# Nanobody changes against a Microcoleaceae NTR domain-containing protein

Target, an NTR domain-containing protein from Microcoleaceae: MPPTRPAYACSCVRQSVPNQALADATVVFSGQVTNIGQVKGRLNITFRVDEQWKGDSAQSLVIQTAATTAMCGYPFEVGQTYLVYANRRQGRLQTNQCSRTTLLSQAAEDLSVLSKDIPCKGWKAES

Starting nanobody, numbered sequentially: QVQLVESGGGLVQAGGSLRLSCAASGYTSSIFFMGWYRQAPGKERELVAGINSRTGSPYYADSVKGRFTISRDNAKNTVYLQMNSLKPEDTAVYYCAALVLRPRVRFYWGQGTQVTVSS

This is the structural model for those sequences.
Amino acid sequence: MPPTRPAYACSCVRQSVPNQALADATVVFSGQVTNIGQVKGRLNITFRVDEQWKGDSAQSLVIQTAATTAMCGYPFEVGQTYLVYANRRQGRLQTNQCSRTTLLSQAAEDLSVLSKDIPCKGWKAES
Amino acid sequence: QVQLVESGGGLVQAGGSLRLSCAASGYTSSIFFMGWYRQAPGKERELVAGINSRTGSPYYADSVKGRFTISRDNAKNTVYLQMNSLKPEDTAVYYCAALVLRPRVRFYWGQGTQVTVSS
Repeated sequence: MPPTRPAYACSCVRQSVPNQALADATVVFSGQVTNIGQVKGRLNITFRVDEQWKGDSAQSLVIQTAATTAMCGYPFEVGQTYLVYANRRQGRLQTNQCSRTTLLSQAAEDLSVLSKDIPCKGWKAES
Repeated sequence: QVQLVESGGGLVQAGGSLRLSCAASGYTSSIFFMGWYRQAPGKERELVAGINSRTGSPYYADSVKGRFTISRDNAKNTVYLQMNSLKPEDTAVYYCAALVLRPRVRFYWGQGTQVTVSS
């Protein structure tokens, strides 16, 4: 009898395209993971920021994700560099496996859009 | 600035082999990650294989694991992709790429080399 997956396994509808992900996110940045801490079933991922395309400028950011991939947590590794799309929920920046967050080496499509299109952080109605 | 020159593409029968090379020039000390991406007609460009410049750790897409081997000659700032057991599905333009983090996060691309695998 084959094992069945848990009823609460991560399920994603579909991944948005980069322009939509940029529009939807609170922050979008590239950074290296310097620390992973655990608080009450969540992970606090500390990044050293290389570049930021949306959100207030910061040298360091803390992004939360679920502690397990079954709950759609993104499996960050210390020392690796990622492109991160994060949304603010209940005062906390969060990301997950259903976002476009990925290793920076995998983000060529995104970087082509972020470097060529009208960047949201650098252009607003008042500018 | 980083310039990339690919070579080694061509036409080969299924089951055959090709070796791609990519020489980097310019400000090559800034390269964080270097490797190959491929694009078939009507498809998105996808990462095939690459090497982290600091650690030397290789990455392979699942579709090429066990068939392709990436290697690096640091003295020549050159990466090589040995492609064995080629399949018609591997037909694409192969682009060498270098990812730098400073002064801005950016990819530099080669001009591409065609790989065609006939059945």

All structures and binding outcomes here are computer predictions, not measurements.

## Design 1: L99P+L101A+V105A

In the binder's CDR3, L99 rests against target L104, and L101 grazes target D50 and L104. Binder V105 contacts target W53, L104 and L111, its backbone hydrogen-bonding to target E51. What happens with proline and alanines here?

Result: The changes are predicted to impair binding severely, leaving no reliable pose. Lost hydrophobic surface or proline's backbone constraint could be responsible. The starting design stays.

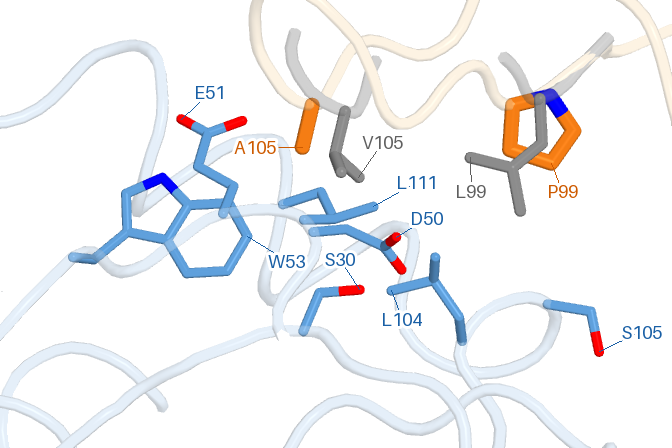
V105A and L99P overlaid on the earlier pose near target W53 and L104, with old side chains gray, new ones orange and target residues blue. Each close-up shows one of several predicted models, with close polar atoms joined by dashes; the text follows the consensus of the predictions, so the two can differ.

## Design 2: Y59T+L99I+R104N

Binder Y59, in CDR2, hydrogen-bonds to target Q106, L99 touches target L104, and binder R104 forms a salt bridge with target E51. How does replacing all three fare?

Result: This combination is predicted to improve binding and becomes the best design so far. T59 has no steady contact, I99 reaches target L104 and S105, and N104 hydrogen-bonds to target E51. Binder L101 now rests on target D50, and binder F107 gains target A107. Closer CDR3 packing may outweigh the lost polar contacts.

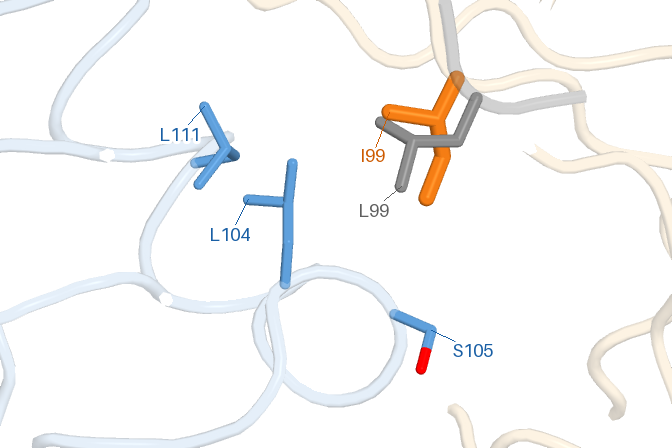
L99I beside target L104, S105 and L111.

## Design 3: F33I+N104G+R106P

Binder F33, in CDR1, lies against target S105, while N104 bonds to target E51 and R106 touches target I118. What do isoleucine, glycine and proline do?

Result: They are predicted to impair binding greatly, and the pose becomes uncertain. Glycine and proline may reshape CDR3, though losing the aromatic ring could also matter.

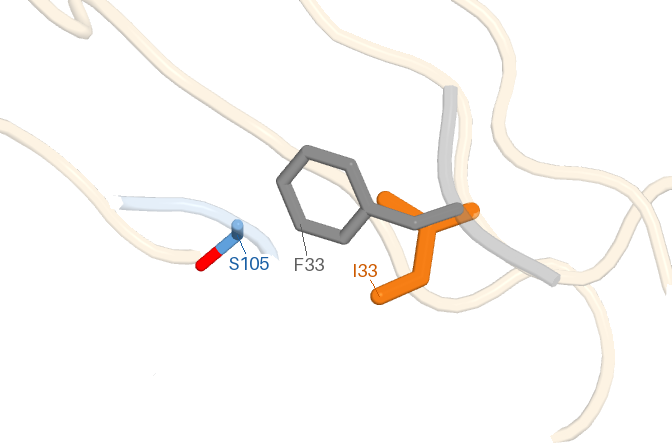
F33I overlaid on the earlier pose near target S105.

## Design 4: F33L+N104I

What if aliphatic side chains replace binder F33, against target S105, and binder N104, against target E51?

Result: The pair is predicted to impair binding sharply, with no dependable placement. Leucine lacks phenylalanine's flat face and isoleucine's side chain cannot hydrogen-bond; either might contribute.

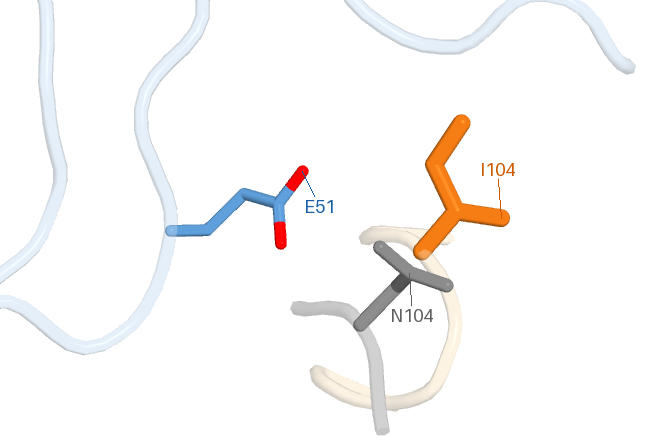
N104I beside target E51.

## Design 5: F33Y+V105Y

Binder F33 meets target S105, and binder V105 sits against target E51, W53 and L104. Is there room for tyrosine at both?

Result: Binding is predicted to be heavily impaired, and no clear pose emerges. Tyrosine may crowd valine's site, while the effect of the hydroxyl at 33 remains unseparated.

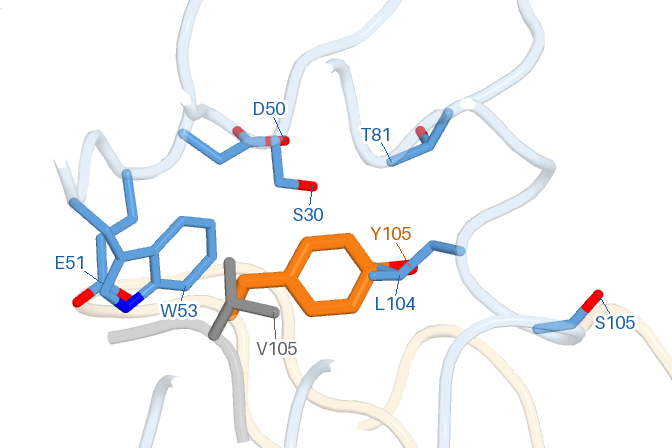
V105Y overlaid on the earlier pose near target E51, W53 and L104.

## Design 6: I99L+L101P

Binder I99 touches target L104 and S105, and L101 touches target D50. What follows from restoring leucine at 99 and placing proline at 101?

Result: These changes are predicted to impair binding drastically, leaving the placement unresolved. The starting design docks with L99, so proline distorting the loop is the likelier cause.

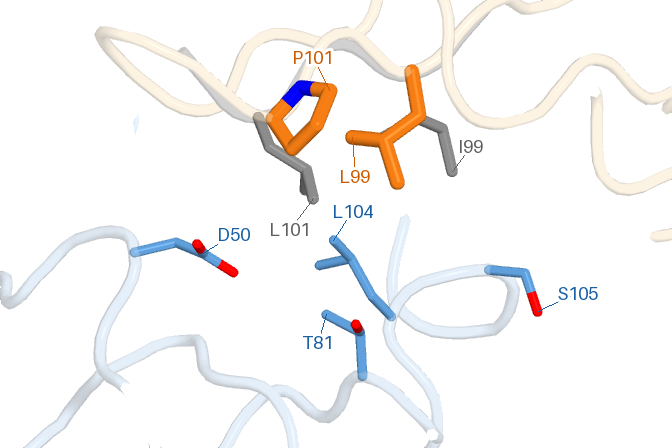
I99L and L101P overlaid on the earlier pose near target D50, L104 and S105.

## Design 7: N104F+F107M

Binder N104 hydrogen-bonds to target E51, and binder F107 covers target A107, A108 and L111 on a helix. How do phenylalanine and methionine compare?

Result: Predicted binding is essentially unchanged, and the best design so far stands. F104 leans on target E51 without the hydrogen bond. M107 keeps target A108 and L111 but not A107, and I99 loses target S105. Nonpolar packing may compensate for these losses.

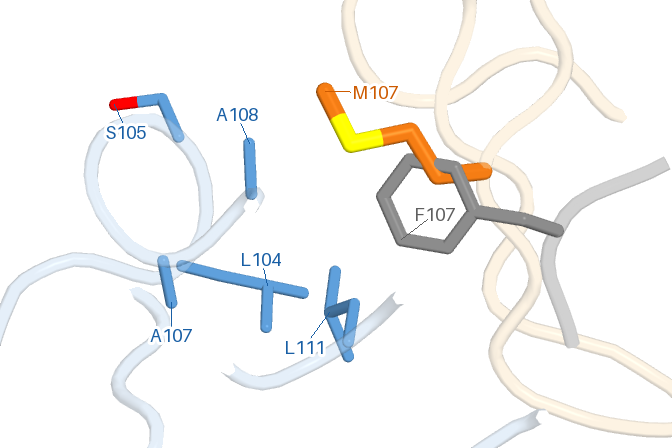
F107M beside target A107, A108 and L111.

## Design 8: L101Y+F107Y

Binder L101 rests on target D50, and F107 on target A107, A108 and L111. What if both become tyrosine?

Result: The tyrosines are predicted to impair binding severely, with no trustworthy pose. Possible causes are extra bulk at 101 and a hydroxyl facing the nonpolar helix surface.

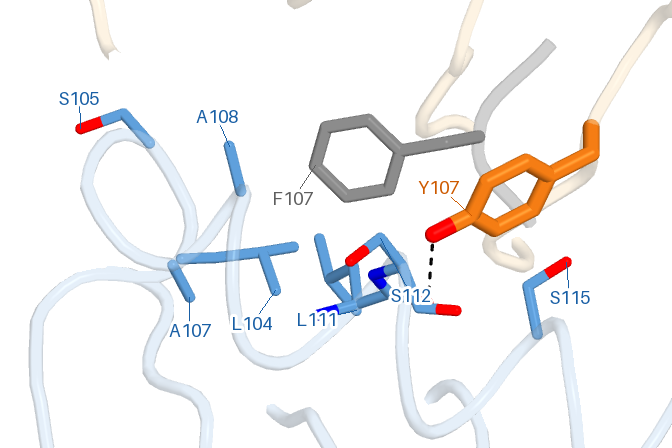
F107Y beside target A107, A108 and L111.

## Design 9: F33T+L101K+R106M

Binder F33, L101 and R106 touch target S105, D50 and I118, respectively. How do threonine, lysine and methionine fare?

Result: Together they are predicted to impair binding greatly, and docking becomes uncertain. Any attraction between lysine and target D50 apparently cannot offset the other effects, perhaps including lost packing at 33.

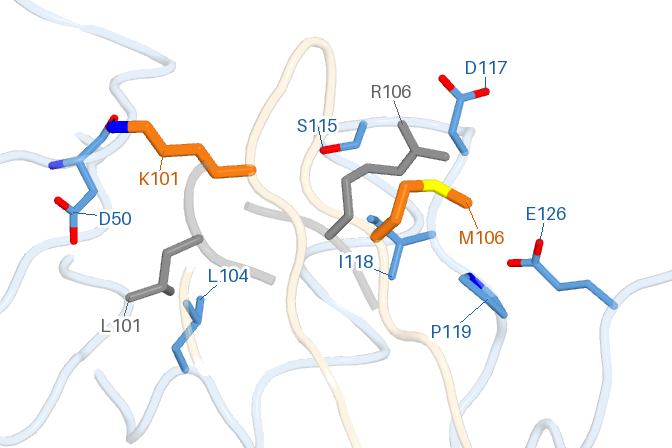
R106M and L101K near target I118 and D50.

## Design 10: L101A+N104Y

Binder L101 and N104 contact the neighboring target acids D50 and E51. What happens when the first shrinks and the second grows?

Result: A large impairment of binding is predicted, without a settled pose. Design 7 accommodates a ring at 104, which casts suspicion on trimming L101, although tyrosine's hydroxyl could matter too.

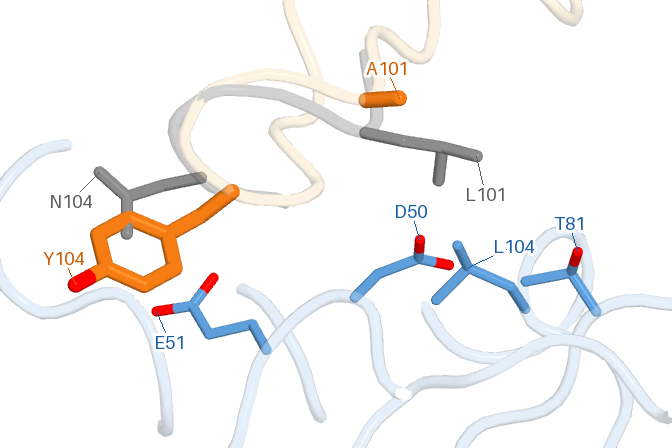
N104Y and L101A overlaid on the earlier pose near target D50 and E51.

## Design 11: L101R+N104S+R106Y

Binder L101 meets target D50, N104 meets target E51, and R106 meets target I118. What do arginine, serine and tyrosine bring?

Result: The set is predicted to impair binding sharply, yielding no reliable complex. As with lysine, a positive charge at 101 brings no rescue, hinting that leucine's shape matters more.

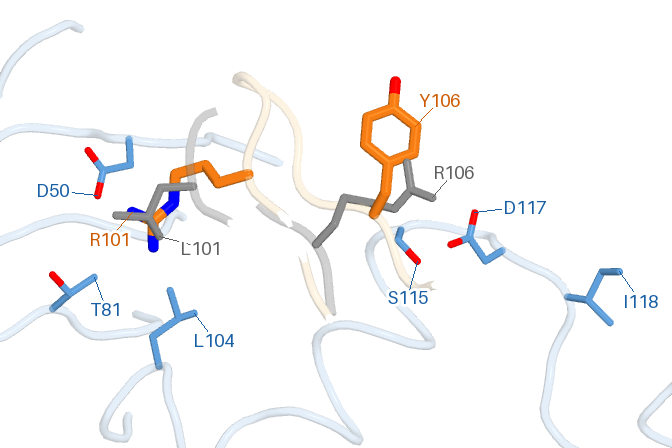
L101R and R106Y near target D50 and I118.

## Design 12: F32Y+R54Q

Binder F32, in CDR1, lies against target T81, while R54, in CDR2, has no lasting contact. What comes of adding a hydroxyl and removing a charge?

Result: The pair is predicted to improve binding and is carried forward as the best design so far. Y32 keeps the contact with target T81, and Q54 brushes target Q32. These similar contacts do not explain the gain.

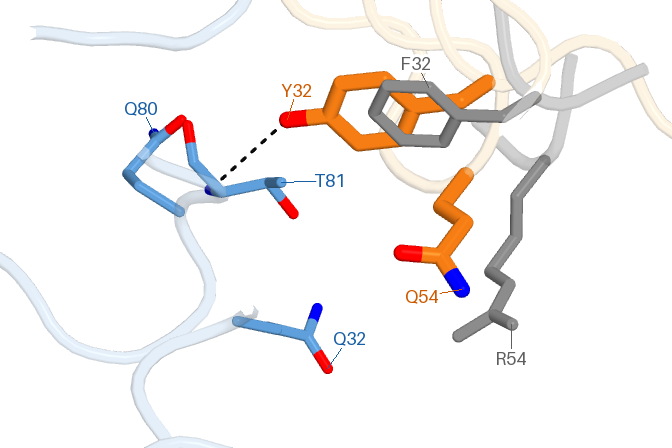
F32Y and R54Q beside target Q32, Q80 and T81.

## Design 13: Y32Q+F33L+L101I

Binder Y32, F33 and L101 rest on target T81, S105 and D50, respectively. What if both rings go and leucine becomes its isomer?

Result: This is predicted to impair binding severely, with no convincing placement. CDR1 may need its aromatic surfaces, or isoleucine's branching may suit position 101 poorly.

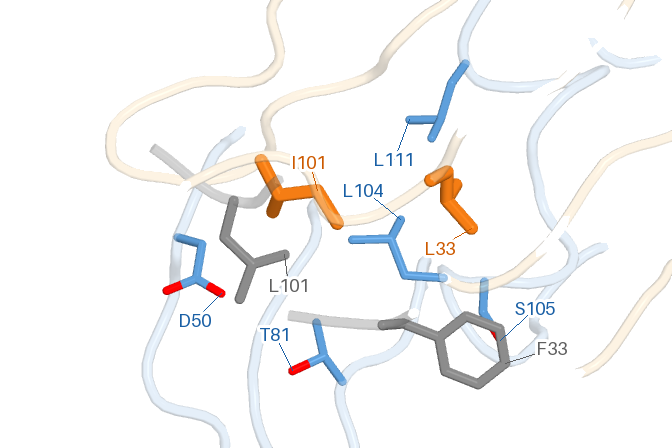
L101I and F33L near target D50 and S105.

## Design 14: N104S+V105T

Binder N104 hydrogen-bonds to target E51, and V105 contacts target E51, W53, L104 and L111. How do small hydroxyl-bearing side chains compare?

Result: They are predicted to impair binding, though the pose survives. T105 keeps the backbone bond and hydrophobic contacts, adding hydrogen bonds to target S30 and E51. However, S104 only grazes target E51, and binder L101 loses target D50. Looser packing or burying a polar group may cancel the new bonds' benefit.

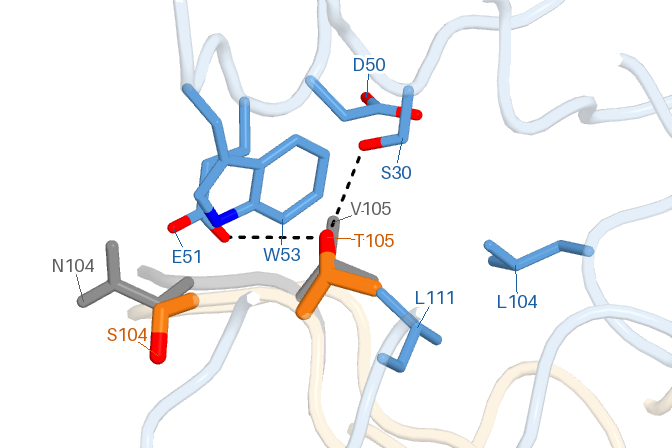
V105T and N104S beside target S30, E51 and W53.

## Design 15: L101N+V105I

Binder L101 touches target D50, and V105 nestles against target W53, L104 and L111. What about a polar 101 and a slightly larger 105?

Result: Binding is predicted to be greatly impaired, and the pose is undetermined. Asparagine may not reproduce leucine's packing, or isoleucine may overfill valine's site.

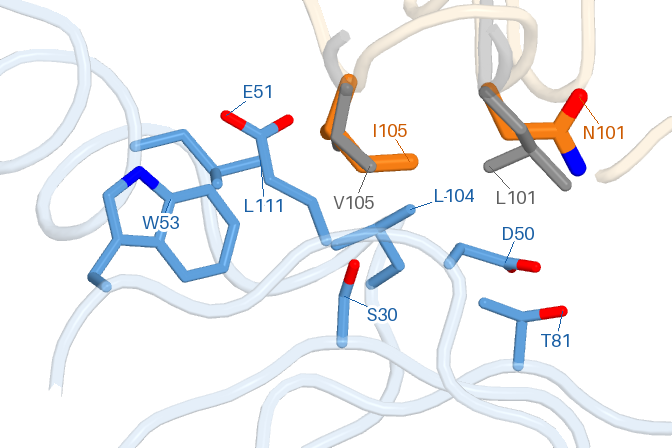
V105I and L101N near target D50, W53 and L111.

## Design 16: F33Y+I99A+V105I

Binder F33 and I99 both meet target S105, while I99 and V105 share target L104. What does redistributing their bulk do?

Result: It is predicted to impair binding heavily, leaving no dependable pose. Alanine may leave a gap that the larger residues cannot fill, although their own fit is also doubtful.

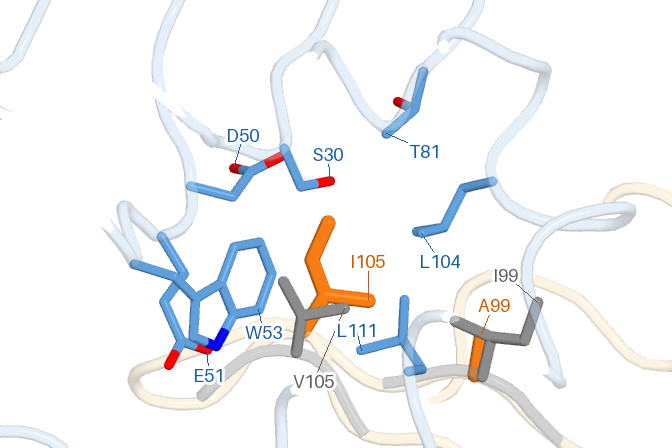
V105I and I99A overlaid on the earlier pose near target W53 and L104.

## Design 17: Y32F+V105L

Binder Y32 contacts target T81, and V105 contacts target E51, W53, L104 and L111. What happens with phenylalanine and leucine?

Result: The changes are predicted to impair binding drastically, with no clear placement. Earlier designs dock with F32, so leucine's longer shape at 105 is the stronger suspect.

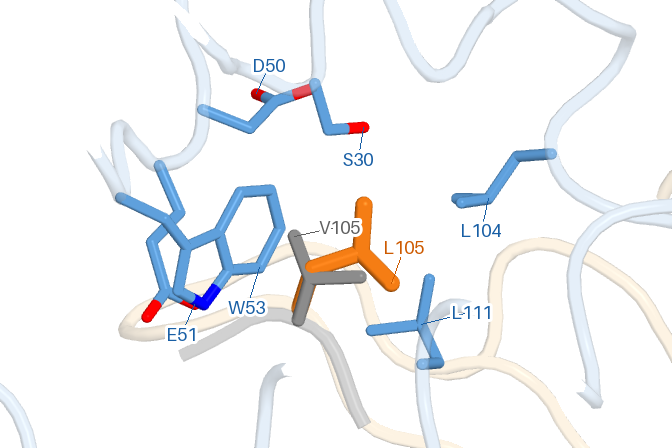
V105L overlaid on the earlier pose near target W53, L104 and L111.

## What this target wants from a binder

Design 12 is the best overall, carrying F32Y+R54Q+Y59T+L99I+R104N: QVQLVESGGGLVQAGGSLRLSCAASGYTSSIYFMGWYRQAPGKERELVAGINSQTGSPTYADSVKGRFTISRDNAKNTVYLQMNSLKPEDTAVYYCAAIVLRPNVRFYWGQGTQVTVSS

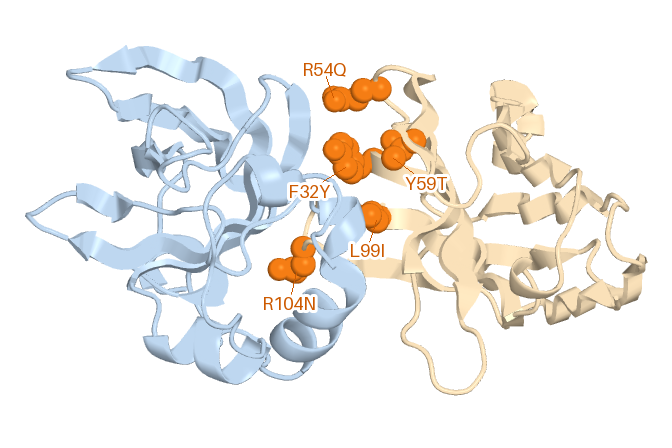
The final complex, with target pale blue, binder pale orange and side chains differing from the start as orange spheres.

The predictions favor a closely fitted, hydrophobic CDR3. Binder V105 sits against target W53, L104 and L111, with its backbone bonded to target E51. Binder I99 covers target L104 and S105, and F107 covers target A107, A108 and L111. At the acidic patch, binder L101 rests on target D50, R102 forms a salt bridge with it, and N104 hydrogen-bonds to target E51. Positions 104 and 107 allow some freedom, accepting phenylalanine and methionine together.

Aromatic residues are favored in CDR1, with Y32 on target T81 and F33 on target S105. In the framework, Y37 bonds to the backbone of target S105, while L47 and W109 touch target Q106 and A108.

The predictions argue against replacing binder F33, L101 or V105, shrinking position 99, or adding proline to CDR3. Because changes always come in groups, these remain inferences about individual positions.